Q: What is the target?

A: A BLUF domain-containing protein from Croceicoccus pelagius, possibly just one domain of it.

Q: The target sequence is MLAMSQLCTLLYVSKSLITQPESINELLTVSRDINIQKEITGVLVLNSGRFLQVLEGHPDNVQLIYSRIVKDPRHEEVRLLLNSPISGRRFGRWSMAFLNPEEVPPILGATSFDELRLKADKTAGELLSLIQSMVTSDAASG

The starting minibinder is MLTKEQRAGVLFLILAMLFLEFEDFVKKNNLSSEEIEKEMEAVYFKYLYLFEEAVEASDDDEYSLEPTEEEIKIFEKFYDEMFEIVEKYAQ

Modelled complex:
């Protein structure tokens, strides 16, 4: 494997303009094809009308794909949340894993911070388990 | 069982998702403004850095799915700071 030098991770959020569920499947199909060609792996989350996406790969390819994503008319208000070198892929089994909105329970369902604090370690553990299950699952034909 | 990198990826994704849920709460309650959004984003990046430090300081063993006490404290402080911002603007 290329050691030390040439992987990065990029995380962005955007406001989705997609209104029909079938458009998500089309997006995933095209994105997976491009990601395979550019050796990009990652995760796409759709939650509350927002896309949250991780891209991992060589910096030149990640930046190329990100510049196209920023101009994609299927979303707006793209904001960068993380852009850093990494020493190994975090989601390397997938050209793009998809986290289904119904599988992401709301964290702020609590009515007060006292209630939320009481559940903080359980809440973090539940989300870690959900994302880990999705990342390690063979349920999706890939 | 997670590698250190896989665990970091999961933690950072969860932090981003929590940040977005606070933004959704703010929007739903008609509190949106450039000021609150900049304050919330600054807190997000502060805690991203703290998580990066916590992950880099940990040992080389494989990681369980349960968060450590240090990770829980970082999430708890993130919650506190985000909630304080929301309360400030909800006056």
């Amino acid at each position: 494997m290329l050691a030390m030098s040439q992987l990065c991770t990029l995380l962005y959020v955007s406001k989705s303009l997609i209104t029909q569920p079938e458009s998500i499947n089309e997006l995933l199909t095209v994105s997976r094809d491009i990601n395979i060609q550019k050796e990009i792996t990652g995760v796409l989350v759709l939650n509350s009308g927002r896309f949250l996406q991780v891209l991992e790969g060589h910096p030149d390819n990640v930046q190329l794909i990100y510049s196209r994503i920023v101009k994609d008319p299927r979303h707006e208000e793209v904001r960068l949340l993380l852009n850093s070198p990494i020493s190994g892929r975090r989601f390397g089994r997938w050209s793009m894993a998809f986290l289904n909105p119904e599988e992401v329970p709301p964290i702020l369902g609590a009515t007060s911070f006292d209630e939320l604090r009481l559940k903080a370690d359980k809440t973090a553990g539940e989300l870690l388990s959900l994302i880990q299950s999705m990342v390690t699952s063979d349920a999706a034909s890939g | 069982m997670l590698t250190k990198e896989q665990r970091a990826g999961v933690l950072f994704l969860i932090l981003a998702m929590l940040f977005l849920e606070f933004e959704d709460f703010v929007k739903k309650n008609n509190l949106s403004s450039e000021e609150i959004e900049k304050e919330m984003e600054a807190v997000y990046f502060k805690y991203l850095y703290l998580f990066e430090e916590a992950v880099e300081a940990s040992d080389d063993d494989e990681y369980s799915l349960e968060p450590t006490e240090e990770e829980i404290k970082i999430f708890e402080k993130f919650y506190d700071e985000m909630f304080e911002i929301v309360e400030k603007y909800a006056q």

Where is the site?

A: It spans the target's strands around Leu52 and Leu81, a loop carrying Arg90, and helices between Ile107 and Thr136. All structures and binding changes here are computed, with none measured in the lab. Edited residues are the binder's, and the partners they touch are the target's.

Q: Tyr79, in the binder's third helix, grazes Leu116. Should I expect Tyr79Phe to leave binding intact, or change it?

A: Leave it intact, by prediction. Phe79 meets Leu108 and Ala120, and the hydroxyl seems dispensable. The starting design remains the parent sequence.

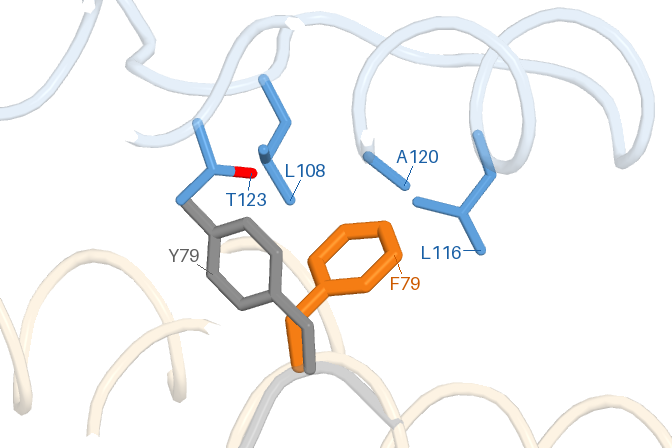
Tyr79Phe near Leu108, Leu116 and Ala120, with the old side chain gray, the new one orange and target residues blue. Throughout, dashed lines are the polar contacts of just the one model drawn; a bond that most other predictions lack is treated as absent in the text.

Q: Leu13, in the first helix, touches Val45, Leu52 and Ile131. Tyr44, in the second, touches Leu81 and hydrogen-bonds to its backbone. Will the target be bound less tightly after Leu13Arg/Tyr44Gln?

A: Yes, far less tightly in the prediction, which finds no reliable placement. Burying a charge among hydrophobic residues is a likely cause, though Gln44 may contribute.

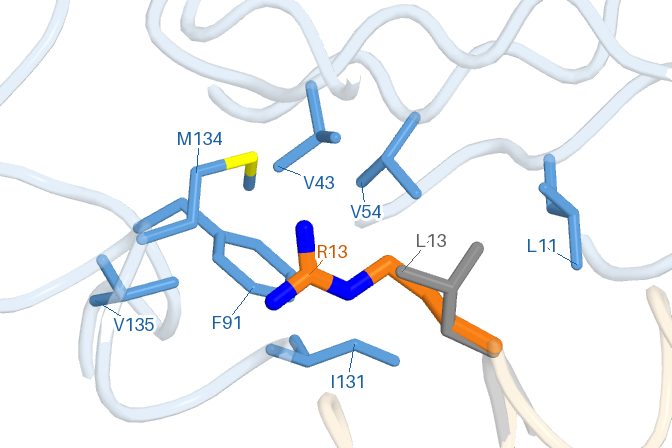
Leu13Arg, laid onto the earlier pose, near Val43, Val54 and Ile131.

Q: Leu13 has that hydrophobic patch, Asp24 pairs with Arg50, and Glu76 has no steady partner. Does Leu13Ile/Asp24Asn/Glu76Ile undermine what the parent sequence does well?

A: Yes, it is predicted to undermine it. Ile13 trades Val45 for Val54 and Phe91, Asn24 reduces a salt bridge to a hydrogen bond, and Ile76 skims Asp121. Altered packing or the lost charge could explain it.

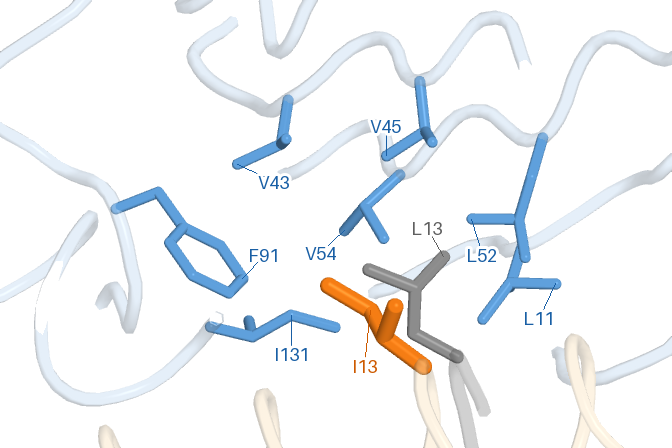
Leu13Ile among Val45, Leu52, Val54 and Phe91.

Q: The binder's Leu11 rests on Leu128, and Phe45 on Leu81. Should Leu11Met/Phe45Leu change binding?

A: Yes, for the worse, as modelled. Met11 keeps Leu128, but Leu45 moves to Leu82, and the binder's Glu5 loses its bonds to Ser87 and Arg90. The ring may suit Leu81 better.

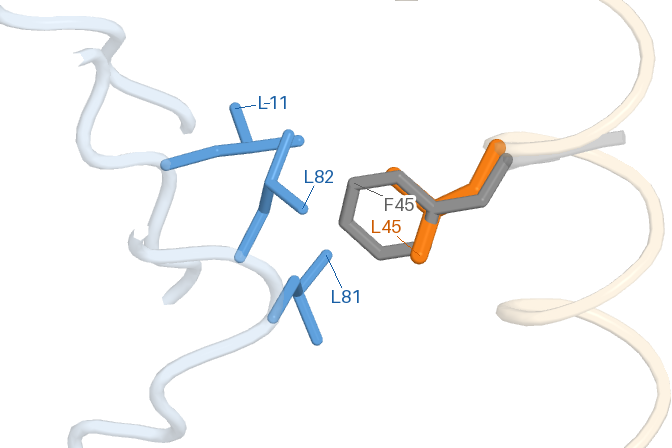
Phe45Leu beside Leu81 and Leu82.

Q: Gln6 touches Arg90, Glu56 has no lasting contact, and Tyr79 brushes Leu116. Will Gln6Glu/Glu56Ile/Tyr79Phe loosen binding?

A: No, predicted binding is about equally tight. Glu6 pairs with Arg93, Ile56 stays free, and Phe79 again reaches Leu108 and Ala120. The binder's Glu5 loses hydrogen bonds to Ser87, perhaps offsetting any gain.

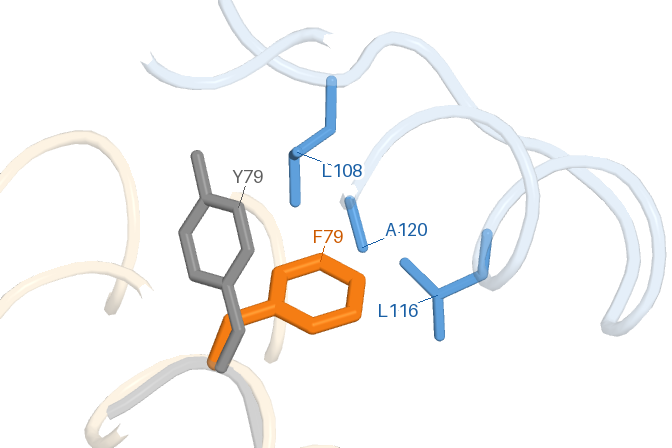
Tyr79Phe with Leu108, Leu116 and Ala120.

Q: Phe83, in the third helix, lies against Phe113. Does Phe83Tyr undermine the interface?

A: No, it keeps pace in the model. Tyr83 contacts Leu116 and hydrogen-bonds to Arg117, apparently an even trade. The parent sequence is unchanged.

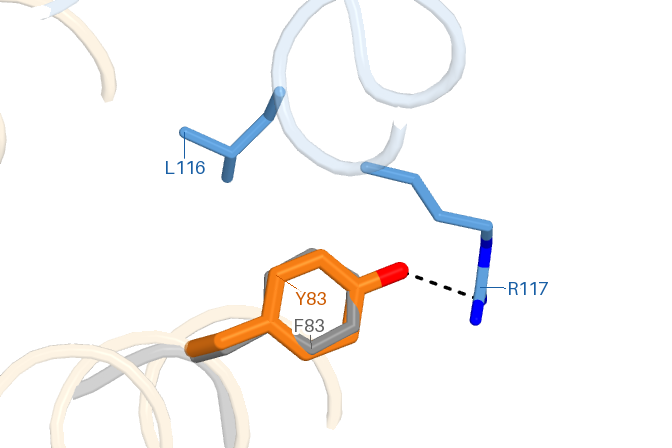
Phe83Tyr beside Leu116 and Arg117.

Q: Leu13 sits against Val45, Leu52 and Ile131. Glu21 touches Pro106 and hydrogen-bonds to the backbone of Ile107 and Leu108, while Ile72 has no steady partner. What should I expect from Leu13Tyr/Glu21Asp/Ile72Pro?

A: A large predicted change for the worse. Tyr13 reaches more residues, including Val43 and Val54, but may crowd the patch. Shorter Asp21 loses the backbone bonds, and Pro72, still without a partner, could distort the third helix.

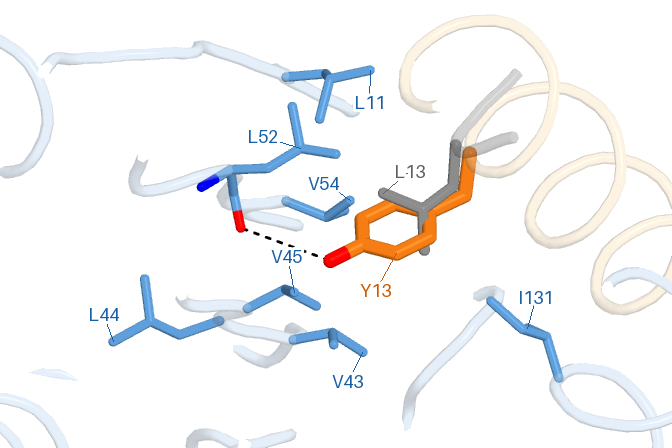
Leu13Tyr among Val43, Val45, Leu52 and Ile131.

Q: Ile14, in the first helix, contacts Leu127, Leu128 and Ile131. Ser64, in a loop, holds nothing steadily. Will the target be bound less tightly after Ile14Thr/Ser64Pro?

A: No, more tightly, by prediction, and this candidate becomes the parent sequence. Thr14 keeps both leucines, Pro64 has no steady partner, and the binder's Arg7 gains a hydrogen bond to Gln132. A smaller side chain may seat the helix better, or proline may stiffen the loop.

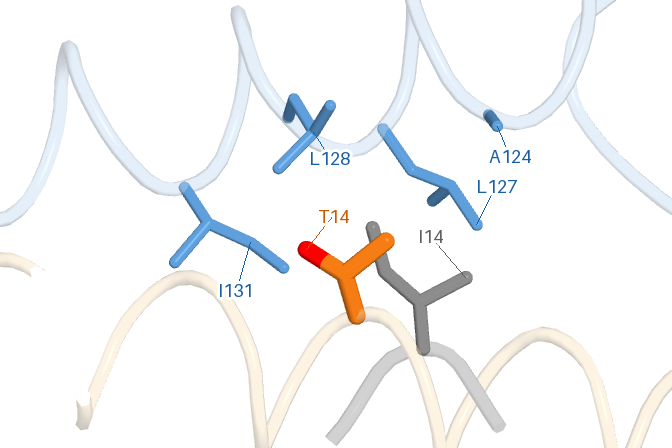
Ile14Thr beside Leu127, Leu128 and Ile131.

Q: Phe12 touches Leu82 and Arg90, and Glu76 skims Ala120 and Asp121. Tyr79 now contacts Ala120 and hydrogen-bonds to Leu116's backbone. Does Phe12Gln/Glu76Asp/Tyr79Phe undermine the parent sequence?

A: No, it is predicted to build on it, and all three edits carry forward. Gln12 hydrogen-bonds to Arg90, Phe79 lies along Ala120, Asp121 and Ala124, and Asp76 sits near the like-charged Asp121. A polar partner may suit Arg90, but the credit cannot be divided.

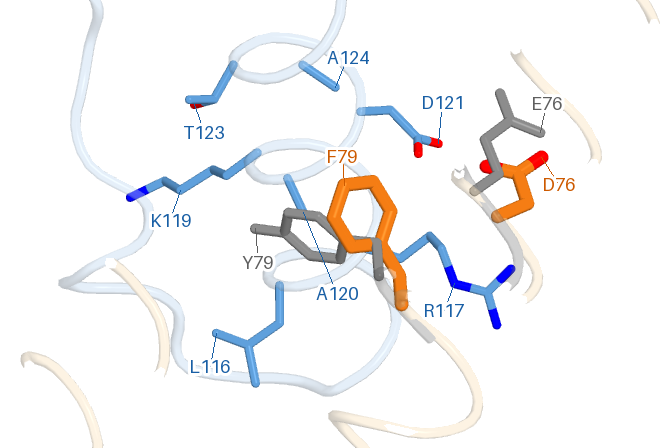
Tyr79Phe and Glu76Asp near Ala120, Asp121 and Ala124.

Q: Thr14 and Phe75 both touch Leu128, and Phe45 touches Leu81. Should Thr14Pro/Phe45Lys/Phe75Tyr leave binding intact?

A: No, modelled binding becomes far worse. The pose shifts, with Pro14 and Tyr75 moving to Leu127 and Ile131, while Lys45 stays on Leu81. Proline plausibly disrupts the first helix, and lysine is a poor match for leucine.

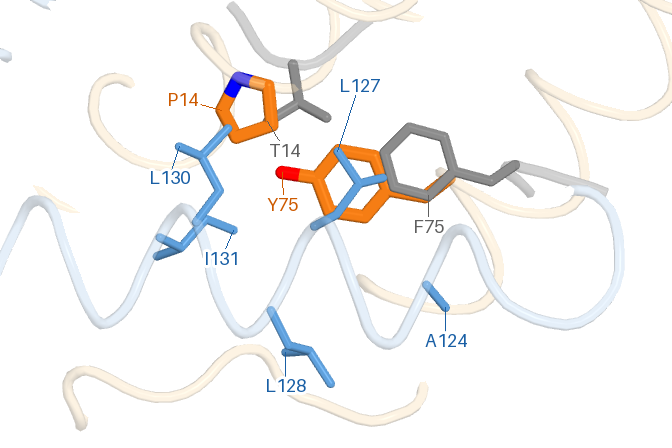
Thr14Pro and Phe75Tyr near Leu127, Leu128 and Ile131.

Q: Leu20, in the first helix, contacts Val13, Arg50 and Leu52, and its backbone hydrogen-bonds to Arg50. Will Leu20His loosen binding?

A: Yes, greatly, in the prediction. His20 hydrogen-bonds to Arg50 and keeps Leu52 but loses Val13. This lone edit suggests that the strand surface needs a nonpolar side chain here.

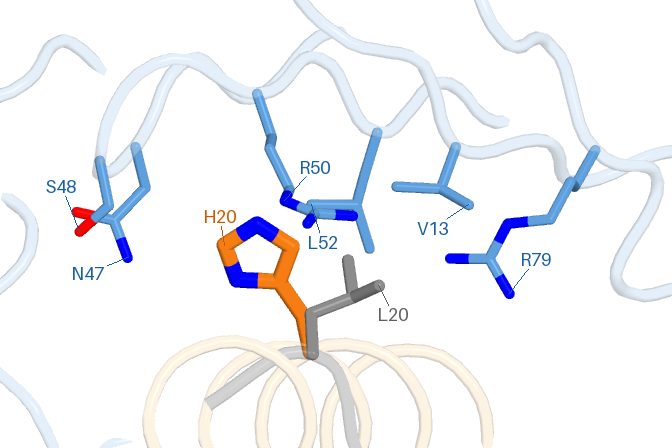
Leu20His among Val13, Arg50 and Leu52.

Q: Ala8, in the same helix, only just reaches Arg90. Does Ala8Ile undermine the fit?

A: No, it builds on it, as computed, and gives the new parent sequence. Ile8 settles against Arg90, probably because the larger side chain can cover arginine's nonpolar stem.

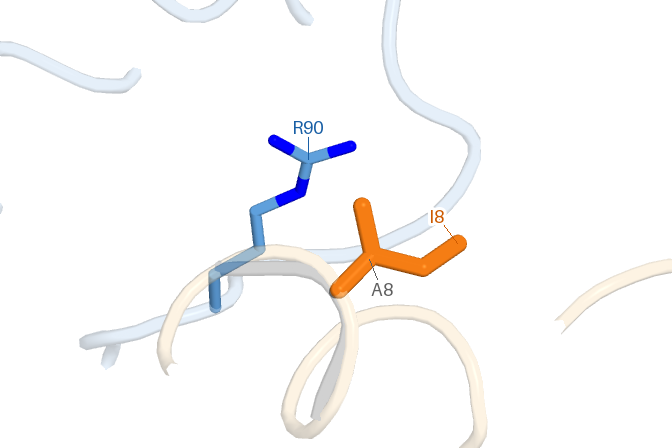
Ala8Ile beside Arg90.

Q: Met17 touches Val45 and Leu127, Glu23 pairs with Arg50 and Arg79, and Tyr63's backbone hydrogen-bonds to Gln132. Should I expect Met17Phe/Glu23Tyr/Tyr63Thr to change binding?

A: Yes, for the worse, by prediction. Phe17 adds Asn47 and Pro101, but Thr63 loses its contact and Tyr23 merely leans on the arginines. The lost salt bridges are a plausible cause.

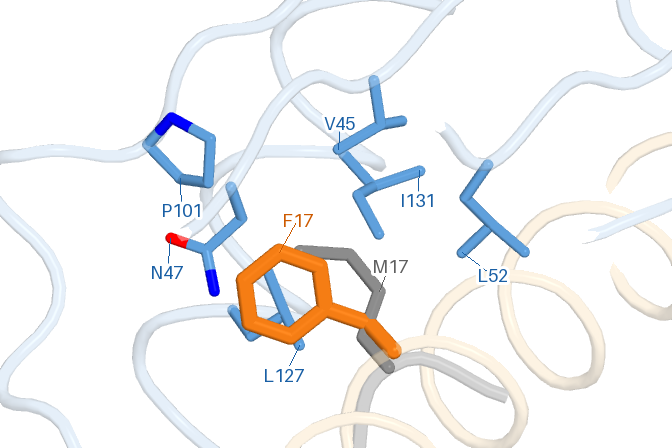
Met17Phe among Val45, Asn47, Pro101 and Leu127.

Q: Glu21 now rests on Ile107 and Leu108, and Asp76 is near Asp121. Will the target be bound less tightly after Glu21Lys/Asp76Asn?

A: No, about equally tightly in the model. Lys21 keeps Ile107 and hydrogen-bonds to Asn47, while Asn76 grazes Asp121. Neither negative charge seems essential, and the parent sequence stands.

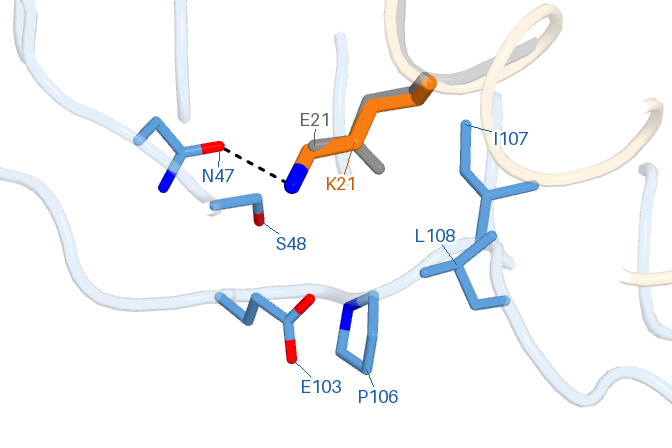
Glu21Lys near Asn47, Ile107 and Leu108.

Q: Phe25, in the first helix, touches Ser112, Phe113 and Leu116. Does Phe25Ile undermine that?

A: No, it is predicted to keep pace. Ile25 retains those partners and adds Ala110, so hydrophobic bulk seems sufficient without a ring.

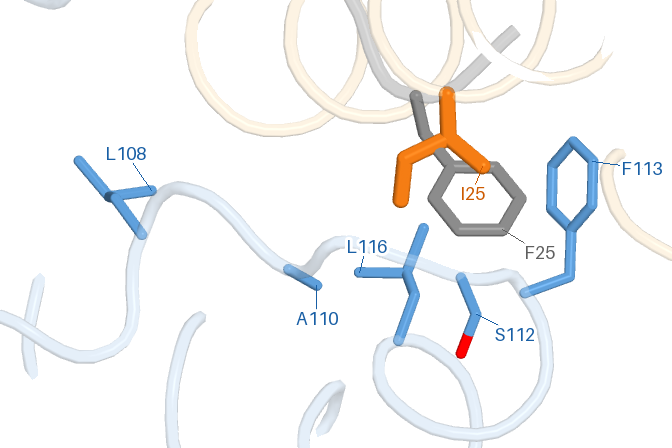
Phe25Ile against Ala110, Ser112, Phe113 and Leu116.

Q: Tyr49 brushes Leu82, and Pro64's backbone now hydrogen-bonds to Gln132. Should Tyr49Phe/Pro64Ser leave binding intact, or change it?

A: Leave it intact, as modelled. Phe49 rests on Leu82, and Ser64 keeps the backbone bond. That hints that Thr14 mattered more than Pro64 earlier, though the surrounding sequence differs.

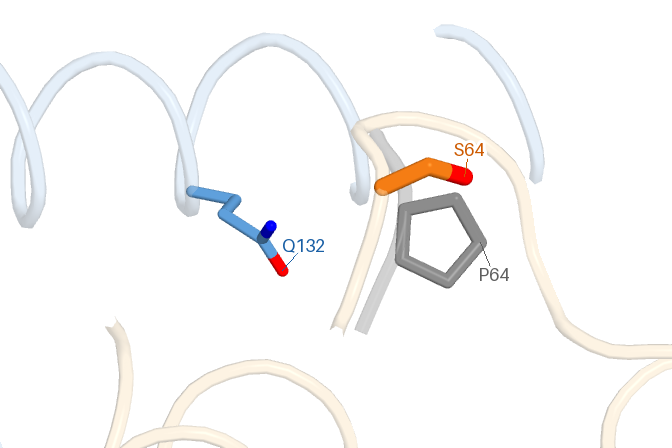
Pro64Ser beside Gln132.

Q: Ala16 touches Leu52, and Phe83 now spans Phe113, Leu116, Arg117 and Ala120. Will Ala16Ile/Phe83Tyr loosen binding?

A: Yes, predicted binding is less tight. Ile16 adds the target's Leu11, while Tyr83 loses Leu116 and Ala120. Phe83Tyr alone was neutral in the starting design, so crowding at 16 is a suspect, but tyrosine may also fit this parent sequence less well.

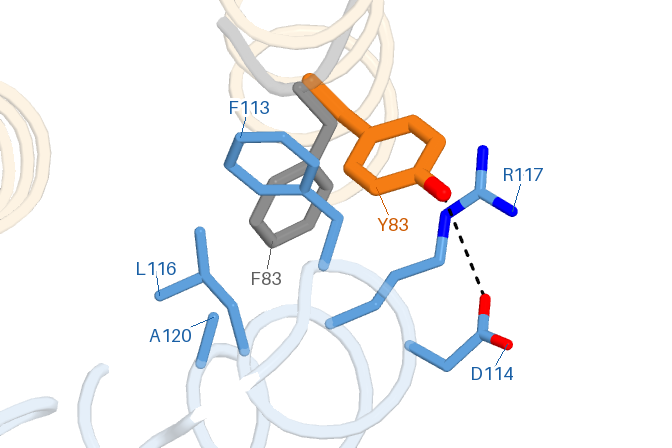
Phe83Tyr near Phe113, Leu116, Arg117 and Ala120.

Q: Leu2, in the opening loop, contacts Gln132, Val135 and Thr136, and Glu21 touches Ile107 and Leu108. Does Leu2Pro/Glu21Tyr undermine the parent sequence?

A: No, it keeps pace in the prediction. Pro2 only skims those partners, and Tyr21 meets Ile107 and Thr123. Both positions appear fairly tolerant.

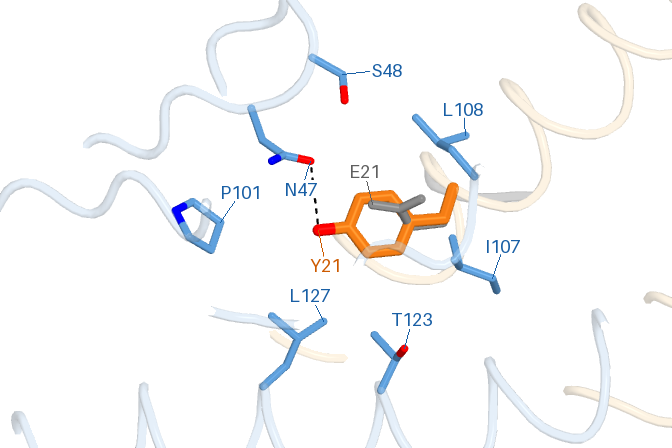
Glu21Tyr near Ile107, Leu108 and Thr123.

Q: Glu23 forms salt bridges with Arg50 and Arg79, and Tyr44 holds Leu81 by contact and a bond to its backbone. What should I expect from Glu23Arg/Tyr44Lys?

A: A predicted change for the worse. Lys44 preserves both interactions, but Arg23 loses the salt bridges and puts positive charge beside Arg79. As with Tyr23, removing the acid is the likelier cause.

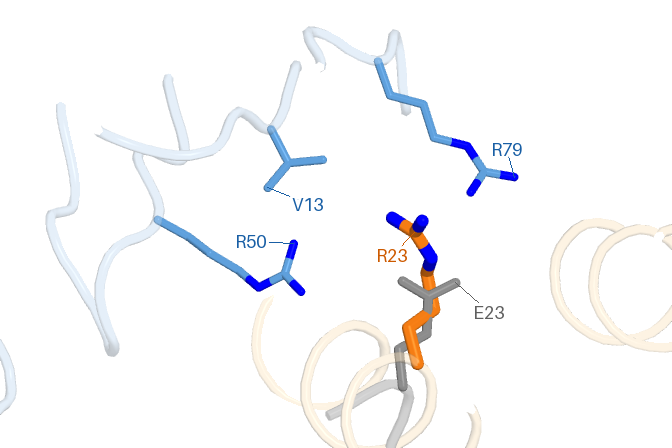
Glu23Arg near Arg50 and Arg79.

Q: Which design is best overall?

A: The one carrying Ala8Ile/Phe12Gln/Ile14Thr/Ser64Pro/Glu76Asp/Tyr79Phe, predicted to bind far better than the start, with a confidently modelled interface.

Its sequence is MLTKEQRIGVLQLTLAMLFLEFEDFVKKNNLSSEEIEKEMEAVYFKYLYLFEEAVEASDDDEYPLEPTEEEIKIFDKFFDEMFEIVEKYAQ

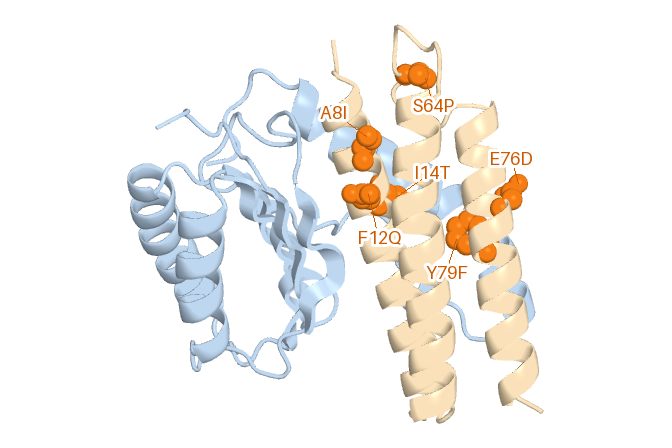
The final complex, with the target pale blue, the binder pale orange and side chains that differ from the start as orange spheres.

Q: What does this target want from a binder?

A: The predictions favor a first helix with leucines at 13 and 20 against the hydrophobic strands around Leu52. They favor Ile8 against Arg90, and acids at 23 and 24 facing Arg50, with Glu23 also reaching Arg79. Polar Gln12 and the smaller Thr14 belong to improved candidates, though neither is isolated.

Around that core, the favored design pairs Glu5 with Ser87 and Arg90, and puts aromatic residues at 44 and 45 against Leu81 and hydrophobic ones at 25, 79 and 83 against the target's helices. Positions 2, 21 and 64 allow some variety.

The clearest predicted thing to avoid is histidine at 20. Candidates with several edits also argue against charge or extra bulk at 13, bulk at 16, losing the acid at 23, and proline within helices.